User: The target is an archaeal type II toxin-antitoxin system RelE/ParE family toxin.

Target sequence: MELVFAEHAQKELADLPPSTQALFLAHLEKIEERPQKKHMRHGIPCHVEKVTRQARIIYNTNGDRVIILHCFATHKEYEKWYNSYR

Starting minibinder: SEAQRRFYRENAAALRPLFERKRERARREGRSPEHVDRRMALFERVANGEIDEKTFLPAYIEAIVEAAREDPGRAGPDSPFYRWLAESGRRAQ

Backbone model:
């Protein structure tokens, strides 16, 4: 319903290349309106939004808020994060 | 570039109905549509060429993260929500 960014996610978004930022912004508007219902596997209490084949947004919901946890430009960054929390 | 302008025109057209639904939802829920209107206006202006991408991106990022009304300490790597995610939602072997 309303986006909120973790401080780390704000920096990640700001540091993306401009063309990637534009794609992320469009996807952020979509997930704000219709967040995913299903969490990631393995008990991780997050949702993942695929922005490109490589780029991912990690988020969760809390009440009427969508909390943006990560903005990953590459699948490698996503996998590093994913593996660090398994 | 022409590709950038085309991207913004196409996305503005696709997102316009979404912004209208967001405005309607805010009204139904008794919230001001101001934050939605600000983002919608920025997207429309870049789509119409009234501002360039260099101006649009920082302004839009600022507008979309302005809802960082959450405590800045909550939003960082040590935030209670981020730490909760690290501690409670993982399954170790």
């Amino acid at each position: 319903m309303e986006l909120v960014f973790a401080e780390h996610a704000q920096k990640e978004l700001a540091d993306l290349p401009p063309s990637t930022q534009a794609l992320f912004l469009a996807h952020l508007e979509k997930i704000e309106e219709r967040p995913q219902k299903k969490h990631m596997r393995h008990g991780i209490p997050c949702h993942v939004e695929k922005v490109t084949r490589q780029a991912r947004i990690i988020y969760n919901t809390n009440g009427d808020r969508v909390i943006i946890l990560h903005c990953f430009a590459t699948h490698k960054e996503y996998e590093k994060w994913y593996n660090s929390y398994r | 570039s022409e590709a950038q302008r085309r991207f913004y025109r196409e996305n503005a057209a696709a997102l316009r109905p979404l912004f209208e639904r967001k405005r309607e939802r805010a009204r139904r829920e008794g919230r001001s549509p101001e934050h939605v209107d600000r983002r919608m206006a920025l997207f429309e202006r870049v789509a119409n060429g009234e501002i360039d991408e260099k101006t649009f991106l920082p302004a839009y990022i600022e507008a979309i993260v302005e809802a960082a009304r959450e405590d800045p300490g909550r939003a960082g790597p040590d935030s209670p929500f981020y730490r909760w995610l690290a501690e409670s939602g993982r399954r170790a072997q």

The structures and all effects on binding are computational judgments of a modelled interface, not measurements.

What is your verdict on binder substitutions L18I, L57F and W84F: a help, a hindrance, or neither?

Expert: A large predicted help, and this variant becomes the reference. The starting design cannot be placed reliably on the target. Now I18 rests against target E29, K30 and E33, while F57 meets target L13, A14, Q21 and L25, a mostly nonpolar patch that plausibly suits an aromatic ring. F84 makes no consistent contact. No single substitution can take the credit.

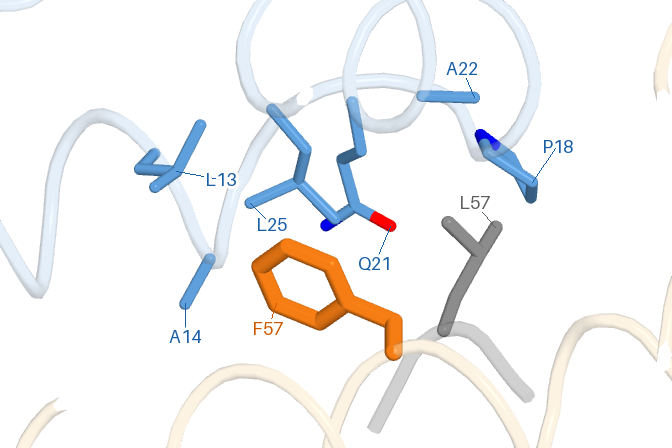
L57F, with the old side chain gray, the new one orange, and target L13, A14, P18, Q21, A22 and L25 blue. In every panel, a dashed line is a polar contact in that particular model; the description keeps to bonds found in a majority of the models.

User: Does R21K impair binding?

Expert: Yes, predicted binding is impaired, so the reference stays. In the binder's first helix, R21 forms a salt bridge with target E33. Lysine still touches E33 but loses the bridge, suggesting that arginine's reach and geometry matter beyond its charge. New bridges from binder R25 and R39 to target E33 and E32, respectively, do not compensate.

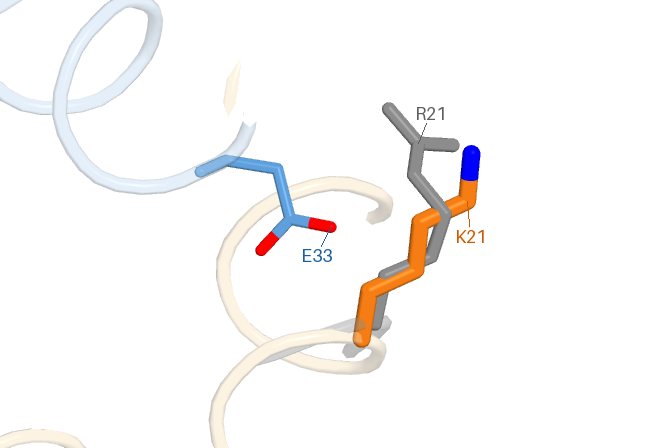
R21K beside target E33.

User: Evaluate A75W, L85Y and G89T: better binder, worse binder, or equivalent?

Expert: A far worse binder in the prediction, so none is kept. In the reference, loop residue A75 only grazes target R65, and in the fourth helix L85 brushes target L69 and G89 brushes target W81 and Y85. The variant has no dependable placement. Larger side chains may crowd this edge, but the contacts cannot identify a culprit.

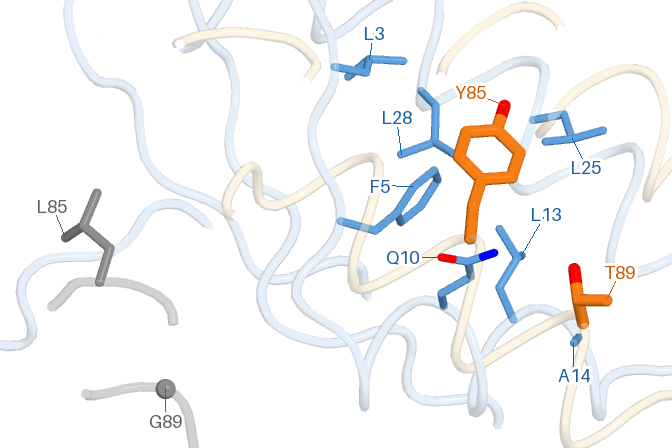
L85Y and G89T overlaid on the reference pose, with target L3, F5, Q10, L13, A14, L25 and L28.

User: Does the K22Q, I61V and F81N variant gain or lose affinity compared with the reference?

Expert: It loses a great deal of predicted affinity and is set aside. Binder K22 forms salt bridges with target E29 and E32 and hydrogen-bonds to the E29 backbone, while I61 meets target F5 and F81 meets target N62. The variant no longer docks convincingly. Removing a positive charge beside acidic residues is a plausible cause, though the other substitutions also remove nonpolar surface.

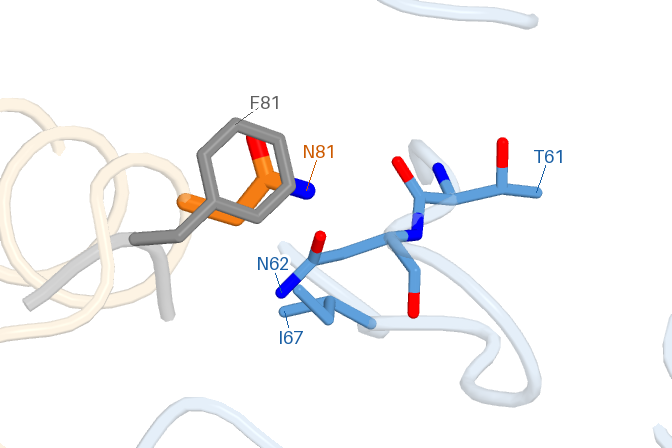
F81N overlaid on the reference pose, with target T61, N62 and I67.

User: Is the R21K, I64L and G89N variant going to bind worse?

Expert: Yes, it is expected to bind worse, and the reference holds. The binder shifts, and K21 trades the salt bridge for a hydrogen bond to the backbone of target E33, close to the like-charged target R34. Binder position 64 moves from target L3 and F5 to L25 and E29, and N89 loses glycine's faint contacts. R21K is unfavorable alone, so the others' share is uncertain.

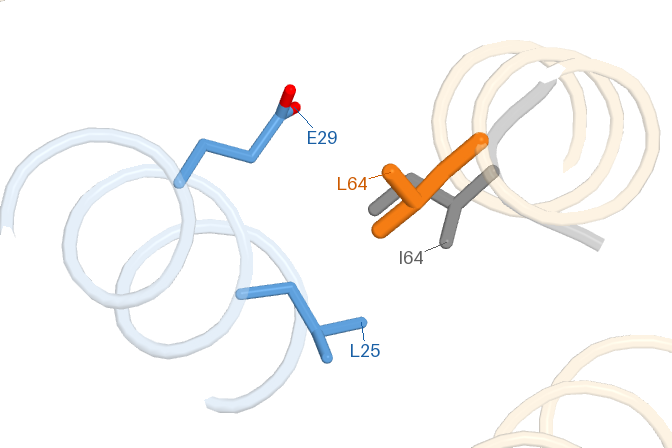
I64L with target L25 and E29, the old binder overlaid on the new pose.

User: Are K22R, R25K and I61N a help, a hindrance, or neither?

Expert: A large predicted hindrance, so they are dropped. In the reference, K22 bridges to target E29 and E32, R25 skims target M1, E32 and E33, and I61 leans on target F5. The variant has no trustworthy binding position. As in round four, binder positions 22 and 61 change together, so either the lysine's fit or the isoleucine's nonpolar bulk could be what is missing.

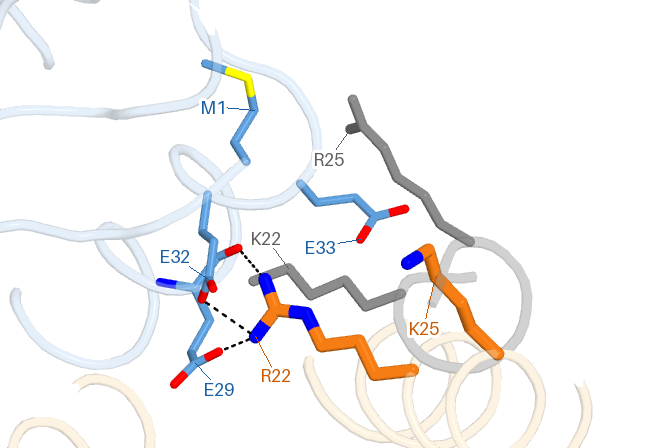
K22R and R25K with target M1, E29, E32 and E33.

User: Do F7Y, F57I and I64A impair binding?

Expert: Yes, modelled binding is impaired, and the reference is unchanged. The binder shifts and each position covers less. Y7 keeps target S19 but loses A22 and L23, I57 keeps target A14 and Q21 but loses L13 and L25, and A64 keeps target F5 but loses L3. Reduced hydrophobic burial is a likely shared explanation.

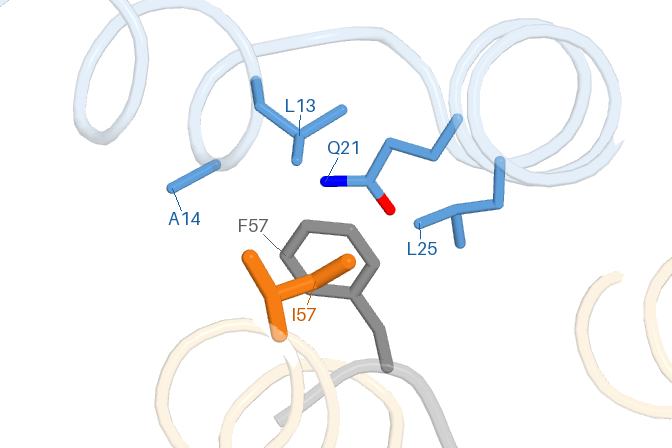
F57I with target L13, A14, Q21 and L25.

User: Evaluate N11Q: better, worse, or equivalent?

Expert: A far better binder by prediction, and the new reference. This first-helix position only brushes target L23 and A26, both before and after. Glutamine carries the same amide on a longer arm, but the contacts do not explain the gain.

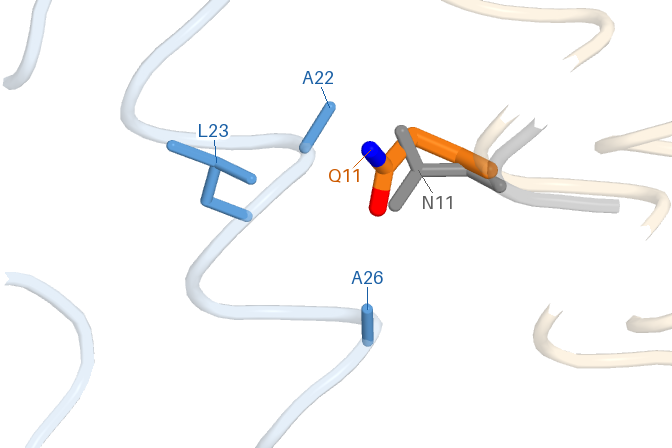
N11Q with target A22, L23 and A26.

User: Does E53L gain or lose affinity?

Expert: It loses computed affinity heavily and is not kept. Both side chains, in the binder's third helix, lie against target P18. Binder Y8 gains a hydrogen bond to the P18 backbone, while binder S88 loses its backbone hydrogen bond to target Y85. These small changes leave the size of the drop unexplained.

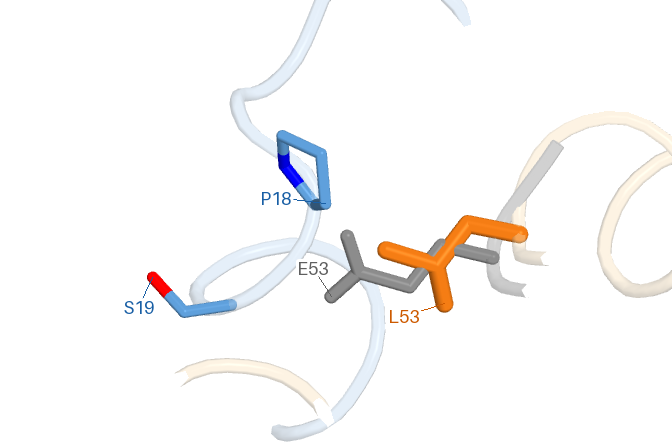
E53L with target P18 and S19.

User: Is the D71S, R74G and R90L variant going to bind worse?

Expert: No, it is predicted to bind about equally, so the reference stays. In the binder's loop, S71 removes a negative charge near target E2, but G74 gives up a salt bridge with target D64. Binder position 90 moves from target H8 to L69, and binder F81 picks up target V4 and I67. Gains and losses may cancel.

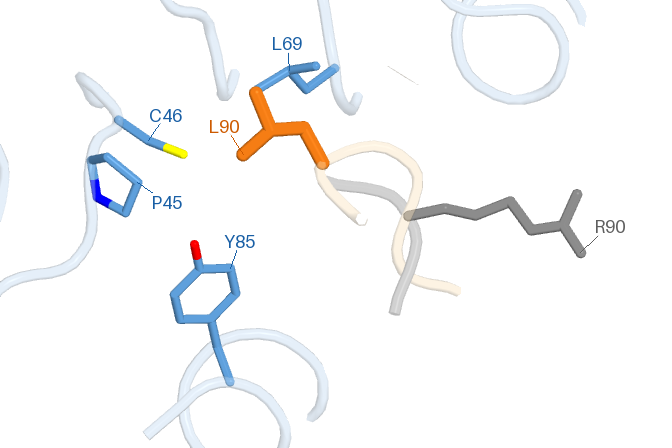
R90L with target P45, C46, L69 and Y85, the old binder overlaid on the new pose.

User: What is your verdict on F43Y, A67K and A68G: help, hindrance, or neither?

Expert: A large hindrance to predicted binding, and none carries forward. In the second helix, F43 sits against target L25, whereas Y43 only skims target A22, L25 and A26. K67 gains contact with target E2, and position 68 swaps a light touch on target L3 and V4 for one on E2. Binder F57 slides from target L13 and A14 toward P18 and A22. The hydroxyl may suit this nonpolar patch poorly, or glycine may loosen the third helix.

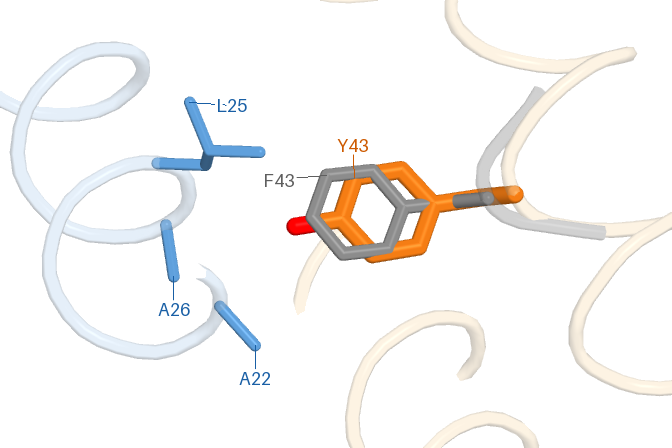
F43Y with target A22, L25 and A26.

User: Do R21K, R25K and I64M impair binding?

Expert: Yes, predicted binding is severely impaired, so the reference stands. The binder sits differently, and the lysines lose the salt bridges that R21 makes with target E33 and R25 with target E32. M64 leaves target L3 and F5 for L25 and E29, as leucine does in round five. Conserving charge and hydrophobicity seems insufficient here.

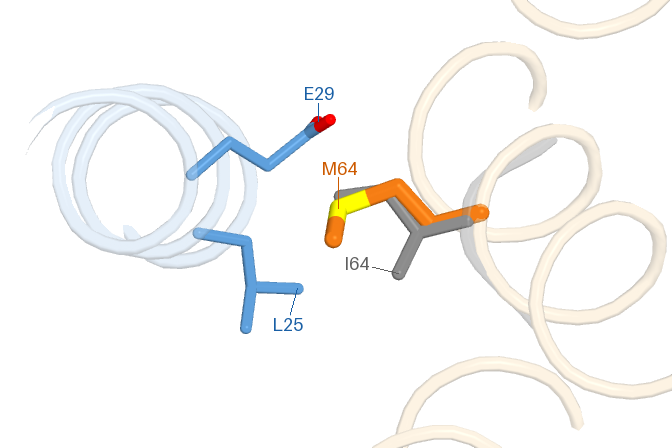
I64M with target L25 and E29, the old binder overlaid on the new pose.

User: Evaluate E53L, G89S and R91Y: better, worse, or equivalent?

Expert: A worse binder as modelled, and it is set aside. Where R91 just reaches target W81 and Y85, Y91 settles against both and against target I44, P45 and C46. It also takes over binder G89's backbone hydrogen bonds to target H70 and W81, leaving S89 without steady contact. L53 still meets target P18, but the binder shifts and its R74 loses the bridge to target D64. Since E53L is harmful alone, it could mask a benefit from the others.

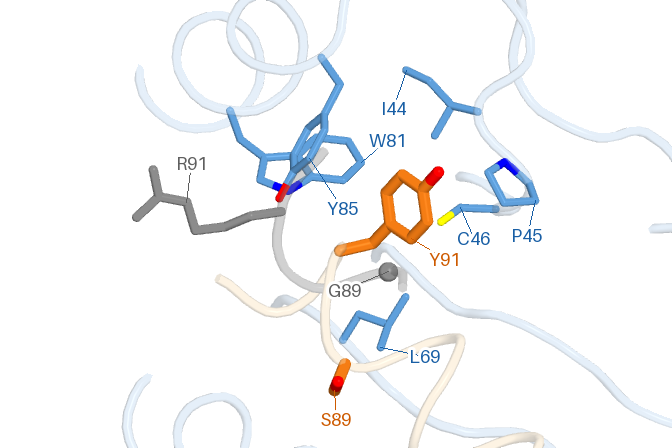
R91Y and G89S with target I44, P45, C46, L69, W81 and Y85, the old binder overlaid on the new pose.

User: Does Y82S gain or lose affinity?

Expert: Neither; predicted affinity is roughly conserved, and the reference keeps Y82. This fourth-helix tyrosine rests on target I67, while serine finds no lasting partner. Backbone hydrogen bonds from binder S88 and G89 to target Y85 and H70 also disappear, suggesting that these contacts contribute little.

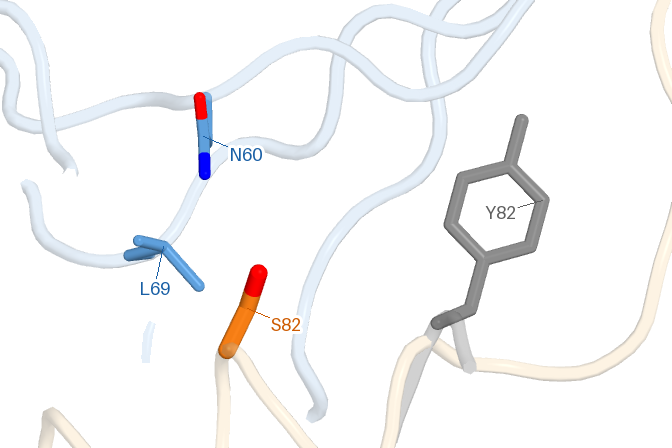
Y82S with target N60 and L69, the old binder overlaid on the new pose.

User: Is the F56W, F57M and D71G variant going to bind worse?

Expert: Yes, far worse by prediction, so it is dropped. The binder shifts, and position 56 moves from target L25 to A22. M57 keeps target Q21 and L25 but exchanges L13 and A14 for P18 and A22, and G71 loses the backbone hydrogen bond to target R65. Reshaping the paired phenylalanines may spoil the fit, though a more flexible loop could also contribute.

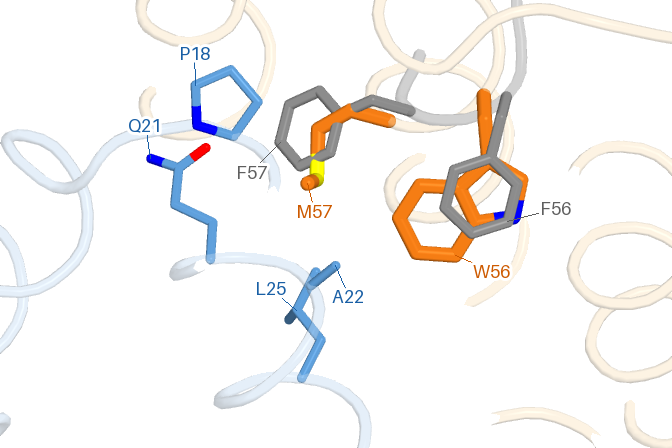
F57M and F56W with target P18, Q21, A22 and L25, the old binder overlaid on the new pose.

User: Are F43W, D71S and A75P a help, a hindrance, or neither?

Expert: A predicted help, making this the new reference. W43 extends phenylalanine's contact with target L25 to A22 and A26. S71 keeps the backbone hydrogen bond to target R65 without a like charge near target E2, and P75 turns a glancing contact with R65 into a backbone hydrogen bond. Binder F57 gains target P18 and A22, and binder I61 gains target L13, though some first-helix contacts are lost. Broader nonpolar coverage, less repulsion and a stiffer loop could each contribute, but none is tested alone.

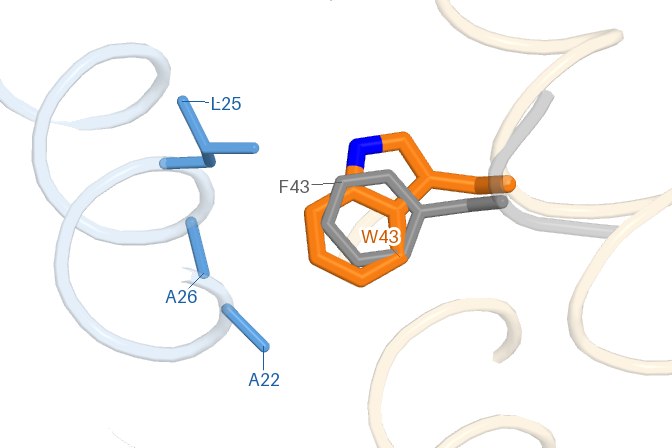
F43W with target A22, L25 and A26.

User: Which design is best overall, and what does this target want?

Expert: The current reference, carrying N11Q, L18I, F43W, L57F, D71S, A75P and W84F. Its interface is modelled with confidence, and it is predicted to bind far better than the start.

Final sequence: SEAQRRFYREQAAALRPIFERKRERARREGRSPEHVDRRMALWERVANGEIDEKTFFPAYIEAIVEAARESPGRPGPDSPFYRFLAESGRRAQ

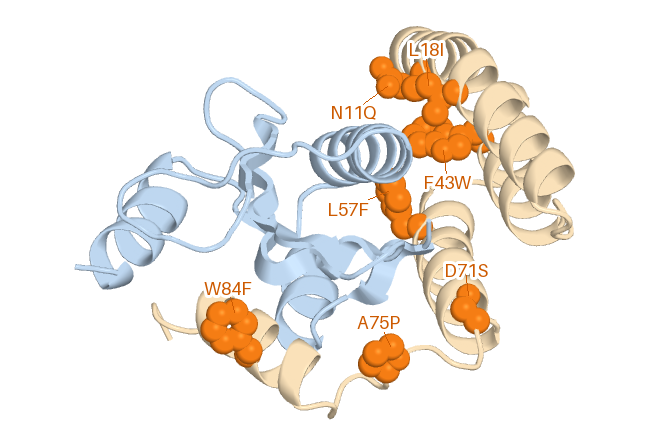
The final complex, with the target pale blue, the binder pale orange, and side chains that differ from the start as orange spheres.

The predictions favor aromatic side chains over the target's nonpolar patch around A22 and L25, supplied by binder F7, W43, F56, F57 and Y60. Alongside, binder I61 covers target Q10 and L13, and binder I64 covers target L3 and F5. The target's acidic E29, E32 and E33 are met by positive binder residues R21, K22, R25 and R39, and binder loop residues S71, R74 and P75 engage target D64 and R65.

Single substitutions favor arginine over lysine at binder position 21, glutamine over asparagine at 11, and glutamate over leucine at 53, while binder Y82 appears dispensable. Less certainly, because those substitutions come in groups, the predictions argue against tyrosine at 43, smaller side chains at 57 and 61, and replacing K22, I64 or G89.